# Substitutions in a minibinder against a Micrococcales DUF1697 protein

One arginine stood out in the binding site of this DUF1697 domain-containing protein from Micrococcales, touching both a strand and a helix of the starting 93-residue minibinder. All structures and binding changes described here came from a computational model, and none was measured.

Target: MATLRELFAEAGATDVVTLLNSGNVVFSGDVDASALLARIREQTGVQTHLLVIGGADFRRIVEAFPFEGDESRLVIAFMPSVPAVELPDVAPELIALGEDAVYQSLPDGISNTRLTPAFWKQFPPETTARNLRTANKLLALLDPPAGH

Starting binder: MERAVALIRFRAGNGELSPEAIRSIAESLDSLSEEEQEDYVQEIAGDLLFDGVDVSRIFAKIGSSSESARLALRRAFGQSPKLAEALAEAAEQ

Backbone model:
């Protein structure tokens, strides 16, 4: 069974790095996202979705994070586009709509969130979340290796 | 050379994960530090929440497939009473 790194390489990516040995991938070059997703589904046998975000956009999204606190309790839901939705009052949790992401402060963690599956069904199927600690590690991997 | 980020979302069809998906998650947990395990399980919990799936039930299935995965889940989410109860029940089966 081909590794995730191998599948990205087949699709034209170079300098492929994964984080958490999971679906967090940083790479160079362009890939055909639809073809790559089909290969991932074929090789894993799991229904998945794939969101590819250019490095400049990823940096802009992460750097726009509007809340302060413990990075493991600060969460970004990435998605291709943010629909117009009404935001529920879920205090003490915080939620804000960005251009390409939804930002959350979850002081009691994701497992205790007051946001419901019905709320999240309004968002694209590619929507997937990372805490700010992971997002910052991905951001650091976008920088090229030091020249010498 | 321009770099990009790819993020993969898991789907839990019909509220279940395949045995292969469960094994893959457990293997990832075995290779991660405690901090990385916390971040990874939060990532998975988020995707399951988006699908309307009972996170505690799915994590119990992952924990019952591997003792080491069960211990990693307890360390990462040990302060969640609902998950702790589900993991204890799964271990008895």
């Amino acid at each position: 069974m081909a590794t995730l790194r191998e599948l990205f390489a087949e699709a034209g990516a170079t300098d492929v790095v994964t984080l958490l040995n999971s679906g967090n991938v940083v790479f160079s070059g362009d890939v055909d996202a639809s073809a790559l997703l089909a290969r991932i589904r074929e090789q894993t046998g799991v229904q998945t979705h794939l969101l590819v975000i250019g490095g400049a956009d990823f940096r802009r999204i992460v750097e726009a994070f509007p809340f302060e606190g413990d990075e493991s309790r600060l969460v970004i839901a990435f998605m291709p586009s943010v629909p117009a939705v009404e935001l529920p009052d879920v205090a003490p949790e915080l939620i804000a709509l960005g251009e390409d992401a939804v930002y959350q402060s979850l002081p009691d963690g994701i497992s205790n969130t007051r946001l419901t599956p019905a709320f999240w069904k309004q968002f694209p199927p590619e929507t997937t979340a990372r805490n700010l600690r992971t997002a910052n590690k991905l951001l650091a991997l976008l920088d090229p290796p030091a020249g010498h | 050379m321009e770099r990009a980020v790819a993020l993969i979302r898991f789907r839990a069809g019909n509220g279940e994960l395949s045995p292969e998906a469960i094994r893959s998650i457990a293997e990832s947990l075995d290779s991660l530090s405690e901090e990385e395990q916390e971040d990874y399980v939060q990532e998975i919990a988020g995707d399951l929440l988006f699908d309307g799936v009972d996170v505690s039930r799915i994590f119990a299935k992952i924990g019952s497939s591997s003792e080491s995965a069960r211990l990693a889940l307890r360390r990462a989410f040990g302060q969640s009473p609902k998950l702790a109860e589900a993991l204890a029940e799964a271990a008895e089966q």

That arginine was target R130. Binder strand 1 ran between two target strands, hydrogen-bonding to both backbones, while binder helix 2 stretched from target R133 to W120. Each round altered the parent, meaning the best design so far. Substitutions always refer to the binder.

## Strand 1, helix 2 and the N-terminus

Round 1 combined L7A, L49M and F50Y. On strand 1, L7 had rested against target F78, T128 and R130. On helix 2, L49 had touched target I110, T113 and P117, and F50 had covered target W120 and T127 to A129. Put simply, the variant was predicted to bind about as tightly as the parent, which was retained. A7 kept only its backbone bond to target L51, M49 reached only I110, and Y50 matched the phenylalanine's contacts. Backbone pairing may have mattered more than bulk at position 7.

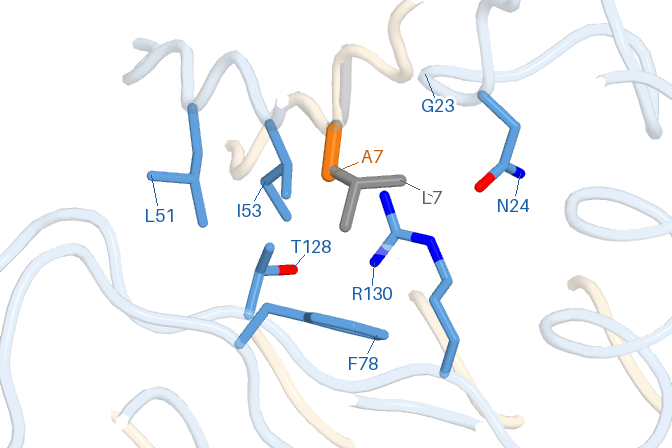
L7A beside target F78, T128 and R130, with the old side chain in gray, the new one in orange and target residues in blue. Each close-up shows one of several predicted models, with close polar atoms joined by dashes; the text goes by what most predictions agree on, which may be fewer bonds.

Round 2 tested M1E at the N-terminus, where methionine had leaned on target S28. Under this substitution, predicted binding was essentially unaffected, and the parent stayed. E1 kept that contact and hydrogen-bonded to the backbone of target G29. At a probably exposed chain end, such a bond may offer little over water.

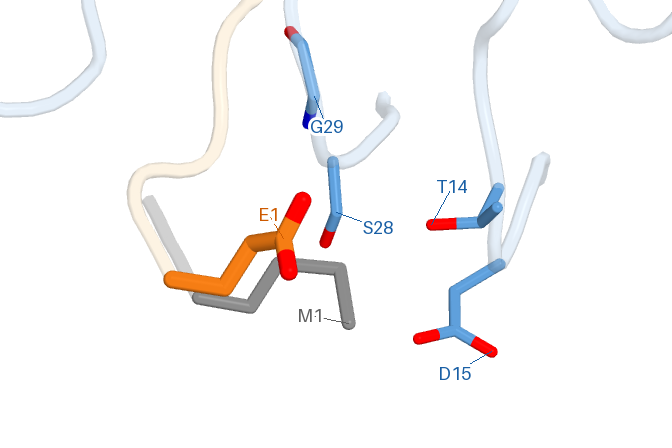
M1E with target S28 and G29.

Round 3 introduced A45F on helix 2, where alanine had only grazed target I110. In terms of predicted binding, it was neither a gain nor a loss, and it was dropped. The ring settled against target I110 and S111, but binder L49 lost I110 and T113, suggesting that one contact had merely replaced another.

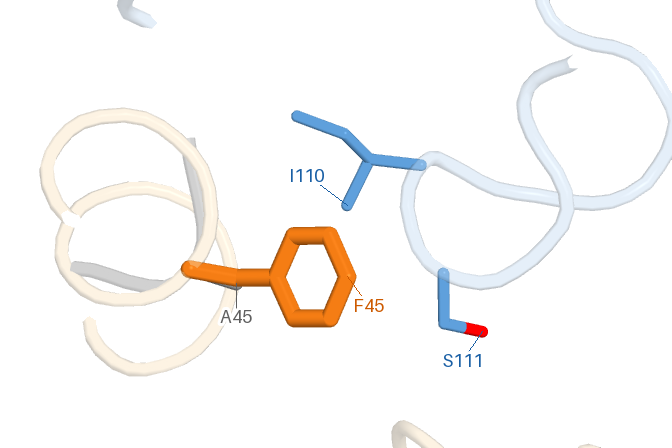
A45F with target I110 and S111.

Round 4 made R3F on strand 1. The arginine had hydrogen-bonded to target S28 and the backbones of D15, L141 and L142, and had lain against F27. Engineered into the parent, R3F roughly preserved modelled binding and was not adopted. F3 touched target D15, F27, S28 and L142 and kept the backbone bond to G55. Ring packing may have offset the lost polar bonds.

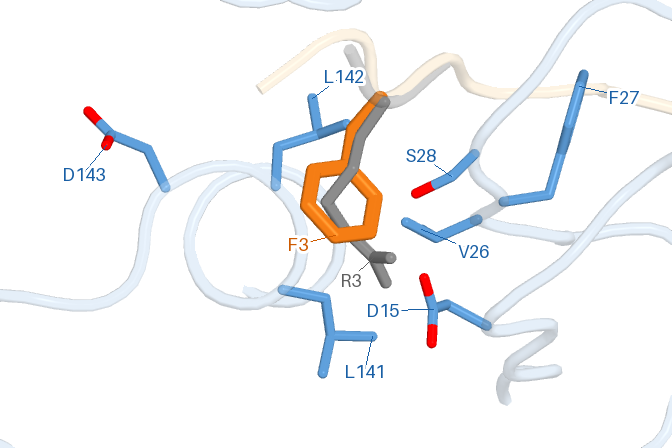
R3F among target D15, F27, S28 and L142.

Round 5 placed L7H where leucine had met target F78, T128 and R130. The binder was expected to hold on much as before, so the parent remained. H7 kept those neighbours and hydrogen-bonded to target N24 and R130, while binder I8 lost its backbone bond to R130. This exchange, plus the cost of taking histidine out of water, could explain the even result.

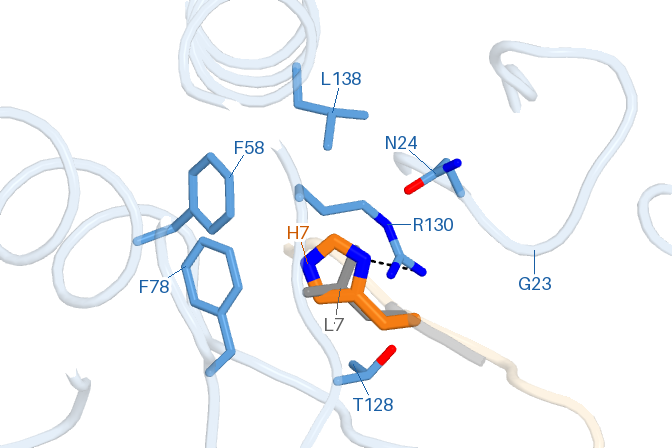
L7H with target N24, F78, T128 and R130.

Round 6 combined M1T, A6G and F50D. M1 had touched target S28, A6 on strand 1 had faced target F8, and F50 had covered the target's W120 patch. Under these substitutions, computed binding changed little, and none was kept. T1 made no lasting contact, G6 retained only its backbone bond to target V25, and D50 touched and hydrogen-bonded to W120. The contacts did not explain why so much packing could be lost so cheaply.

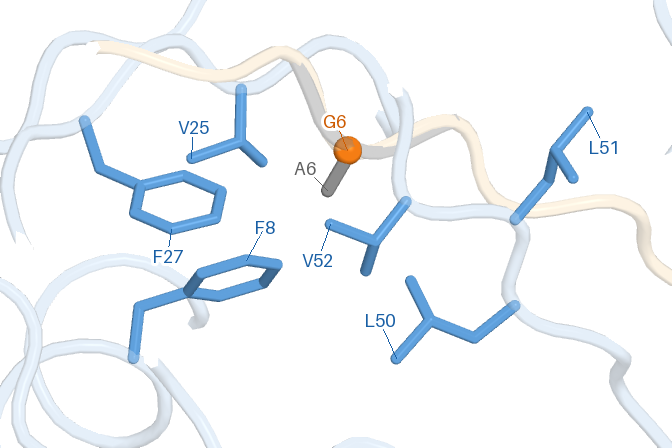
A6G with target F8 and V25.

## Helix 5 and the surface around target S111 and W120

Round 7 tested L83I on helix 5, where leucine had made no persistent contact with the target. In terms of predicted binding, this was an improvement, and the variant became the parent. I83 only brushed target S111, and binder R9 gained contact with target H49, as it had in several neutral rounds. Neither accounted for the gain, though the branched side chain may have subtly repositioned the helices.

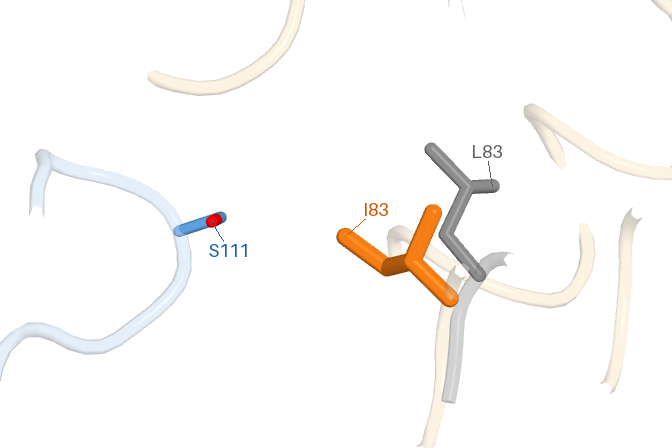
L83I near target S111.

Round 8 combined R11M, L49A and F50W. R11, just beyond strand 1, had contacted target Q47 and hydrogen-bonded to H49. L49 had touched target I110, and F50 the W120 patch. Built into the parent, the set loosened predicted binding and was discarded. M11 lay against target Q47, T48 and H49 without the H49 bond, A49 lost I110, and W50 additionally reached target A77. The missing bond or the shortened side chain could have been responsible, but neither was isolated.

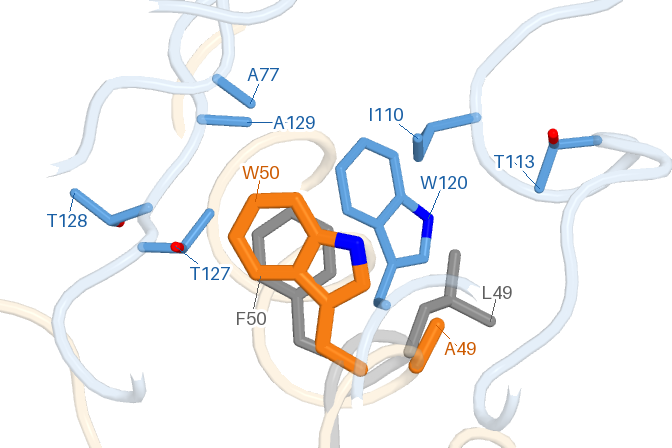
F50W and L49A with target A77, I110, W120 and T127.

Round 9 made Y40I, A45Q and F50N, all on helix 2. Y40 had rested on target S22, A45 had skimmed target I110, and F50 had spanned target W120 to A129. Put simply, the binder was predicted to stick far less tightly, and the parent stood. I40 touched target L20 and S22, Q45 met I110 and S111, and N50 held only W120, while binder F77 lost target S111. Aspartate had been tolerated at position 50 with similar contacts, so the polar residue alone was an unconvincing explanation. Removing two aromatic rings together may have unsettled the helix.

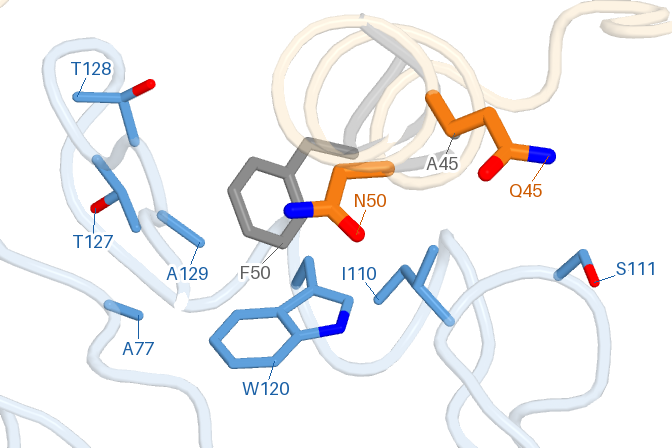
F50N and A45Q with target I110, S111 and W120.

## The strand ends and the face of helix 2

Round 10 combined A4I, R11W and E36V. A4 had paired with target F27, R11 had engaged target Q47 and H49, and E36 on helix 2 had touched target L20. Under this combination, modelled binding was worse, and it was set aside. I4 and V36 kept their partners, although binder R3 slipped off target F27 and S28. W11 made no stable contact, losing even the backbone bond to Q47. As in round 8, a nonpolar residue at position 11 was a plausible but unproven cause.

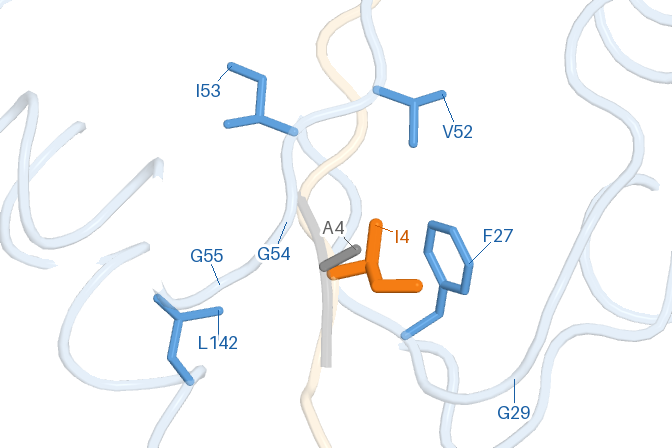
A4I with target F27, V52 and G54.

Round 11 tested F50W alone, replacing the ring that had covered target W120 and T127 to A129. For predicted binding, it was neither a step forward nor a step back, and the parent was kept. W50 again added target A77, while binder E38 lost its salt bridge to target R133. The loss in round 8 therefore probably involved R11M or L49A.

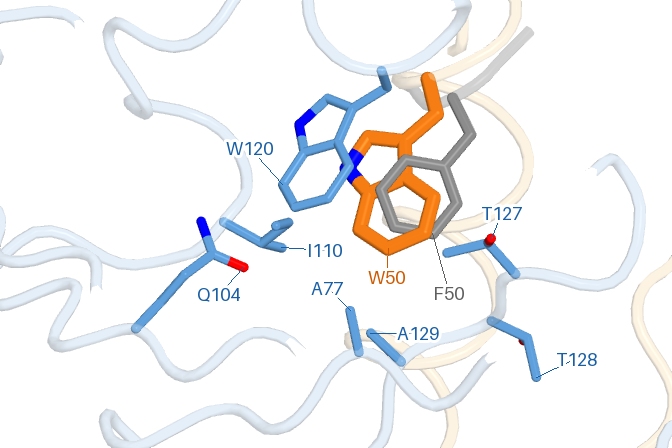
F50W with target A77, W120, T127, T128 and A129.

Round 12 made L7V, R11H and L49T. L7 had touched target F78, T128 and R130, R11 had bonded to target Q47 and H49, and L49 had met target I110. Introduced together, they roughly preserved computed binding and were not carried forward. V7 traded F78 for side-chain contact with target L51, and T49 barely reached its neighbours. H11 reproduced the arginine's contacts, including the H49 bond. This suggested that hydrogen bonding at position 11 counted for more than bulk at 49.

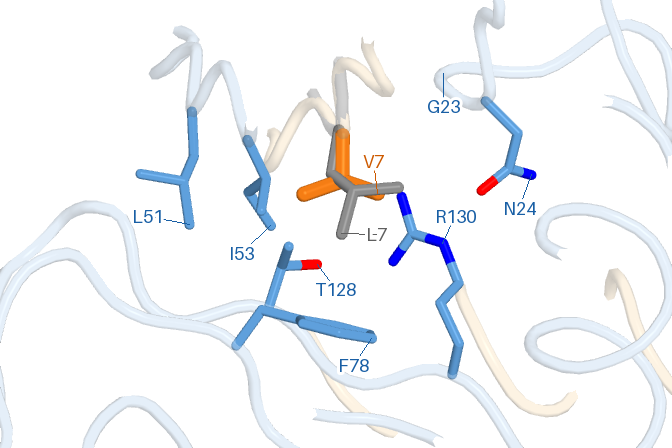
L7V with target L51, F78, T128 and R130.

Round 13 combined A4L, E43V and G46S. A4 had paired with target F27. On helix 2, E43 had formed a salt bridge with target R130 and hydrogen bonds to S22 and N24, and G46 had lain close to target I110. The variant was predicted to bind about as well as the parent, which stayed. L4 additionally reached target V52 and G54, S46 touched I110, and V43 kept only nonpolar contact with R130. Either the salt bridge contributed little or the new packing compensated.

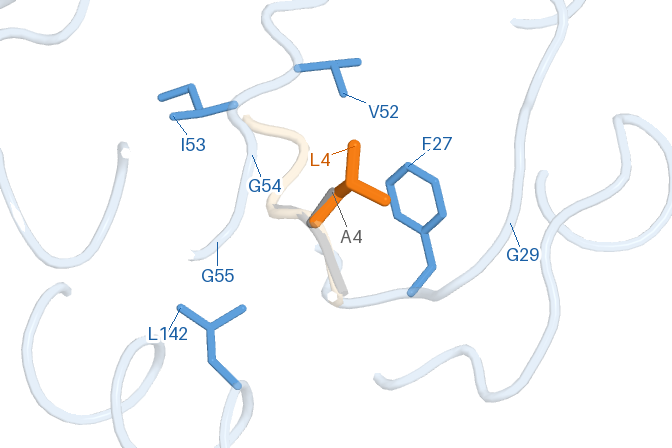
A4L with target F27, V52 and G54.

## The loop after strand 1 and its neighbours

Round 14 made R11E, S18A and F50M. R11 had engaged target Q47 and H49, S18 in the loop before helix 1 had lacked a lasting partner, and F50 had covered the target's W120 patch. Under these substitutions, predicted binding was better, and the variant became the parent. E11 kept the arginine's contacts and added a hydrogen bond to Q47. A18 settled against target V46, and M50 touched only W120 and T127. The added bond and nonpolar contact were plausible contributors, but no single substitution could be credited.

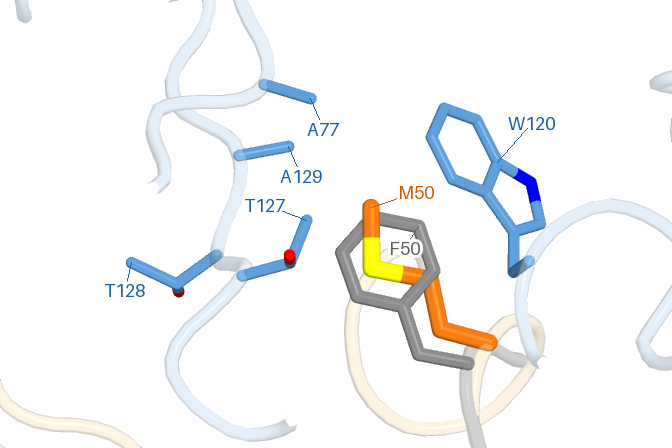
F50M with target W120, T127, T128 and A129.

Round 15 combined E2L, A6R and E20Q. E2 had made a backbone bond to target G29, A6 had faced target F8, and E20 on helix 1 had lightly touched target T44 and V46. In terms of predicted binding, this was a large step backward, and the parent was retained. L2 lost the G29 bond, Q20 remained peripheral, and binder R3 lost its bonds to target L141 and L142. R6 pushed in among target F8, F27, L50 and V52. Burying a charge in that hydrophobic pocket was the likeliest cause, although A6R was not tested alone.

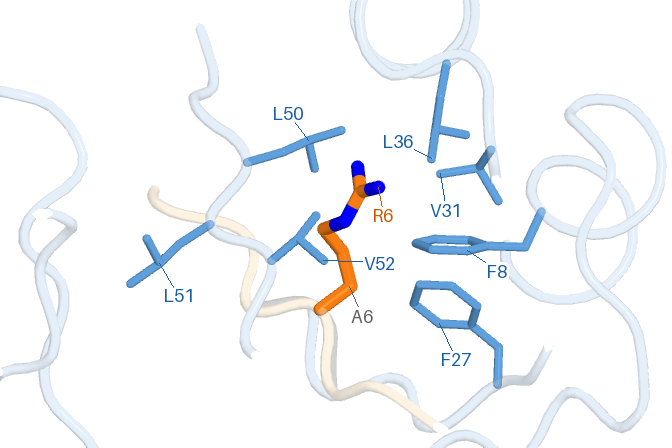
A6R among target F8, F27, L50 and V52.

## What the predictions favored at this site

The best design came from round 14. It carried R11E, S18A, F50M and L83I, had a confidently modelled interface, and was predicted to bind better than the starting binder.

Final binder: MERAVALIRFEAGNGELAPEAIRSIAESLDSLSEEEQEDYVQEIAGDLLMDGVDVSRIFAKIGSSSESARLALRRAFGQSPKIAEALAEAAEQ

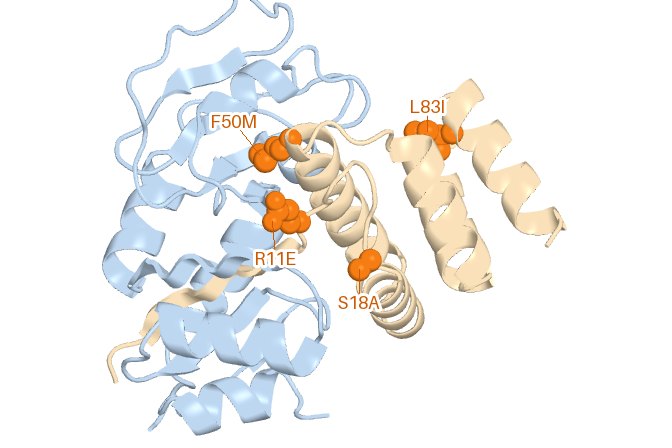
The final complex, with the target in pale blue, the binder in pale orange and side chains that differ from the start as orange spheres.

The predictions favored a binder whose strand 1 paired with the target backbone on both sides, from G23 to F27 and from Q47 to G55. Binder V5 and I8 supplied hydrophobic packing, and E35 and D39 faced target R133 and K137, although these four were never varied. Position 6 suited a small, uncharged residue. Position 11 suited a side chain able to hydrogen-bond to target H49, with glutamate in the best design. Isoleucine at 83 was the only substitution to improve predicted binding alone, and alanine at 18 offered a small nonpolar partner for target V46.

Binder positions 1, 3, 7, 49 and 50 accepted varied chemistry, and larger rings at 45 or 50 brought no predicted gain. With the caveat that every loss involved several substitutions, the predictions argued against a long charged residue at 6, a nonpolar one at 11, and the combination of Y40I, A45Q and F50N on helix 2.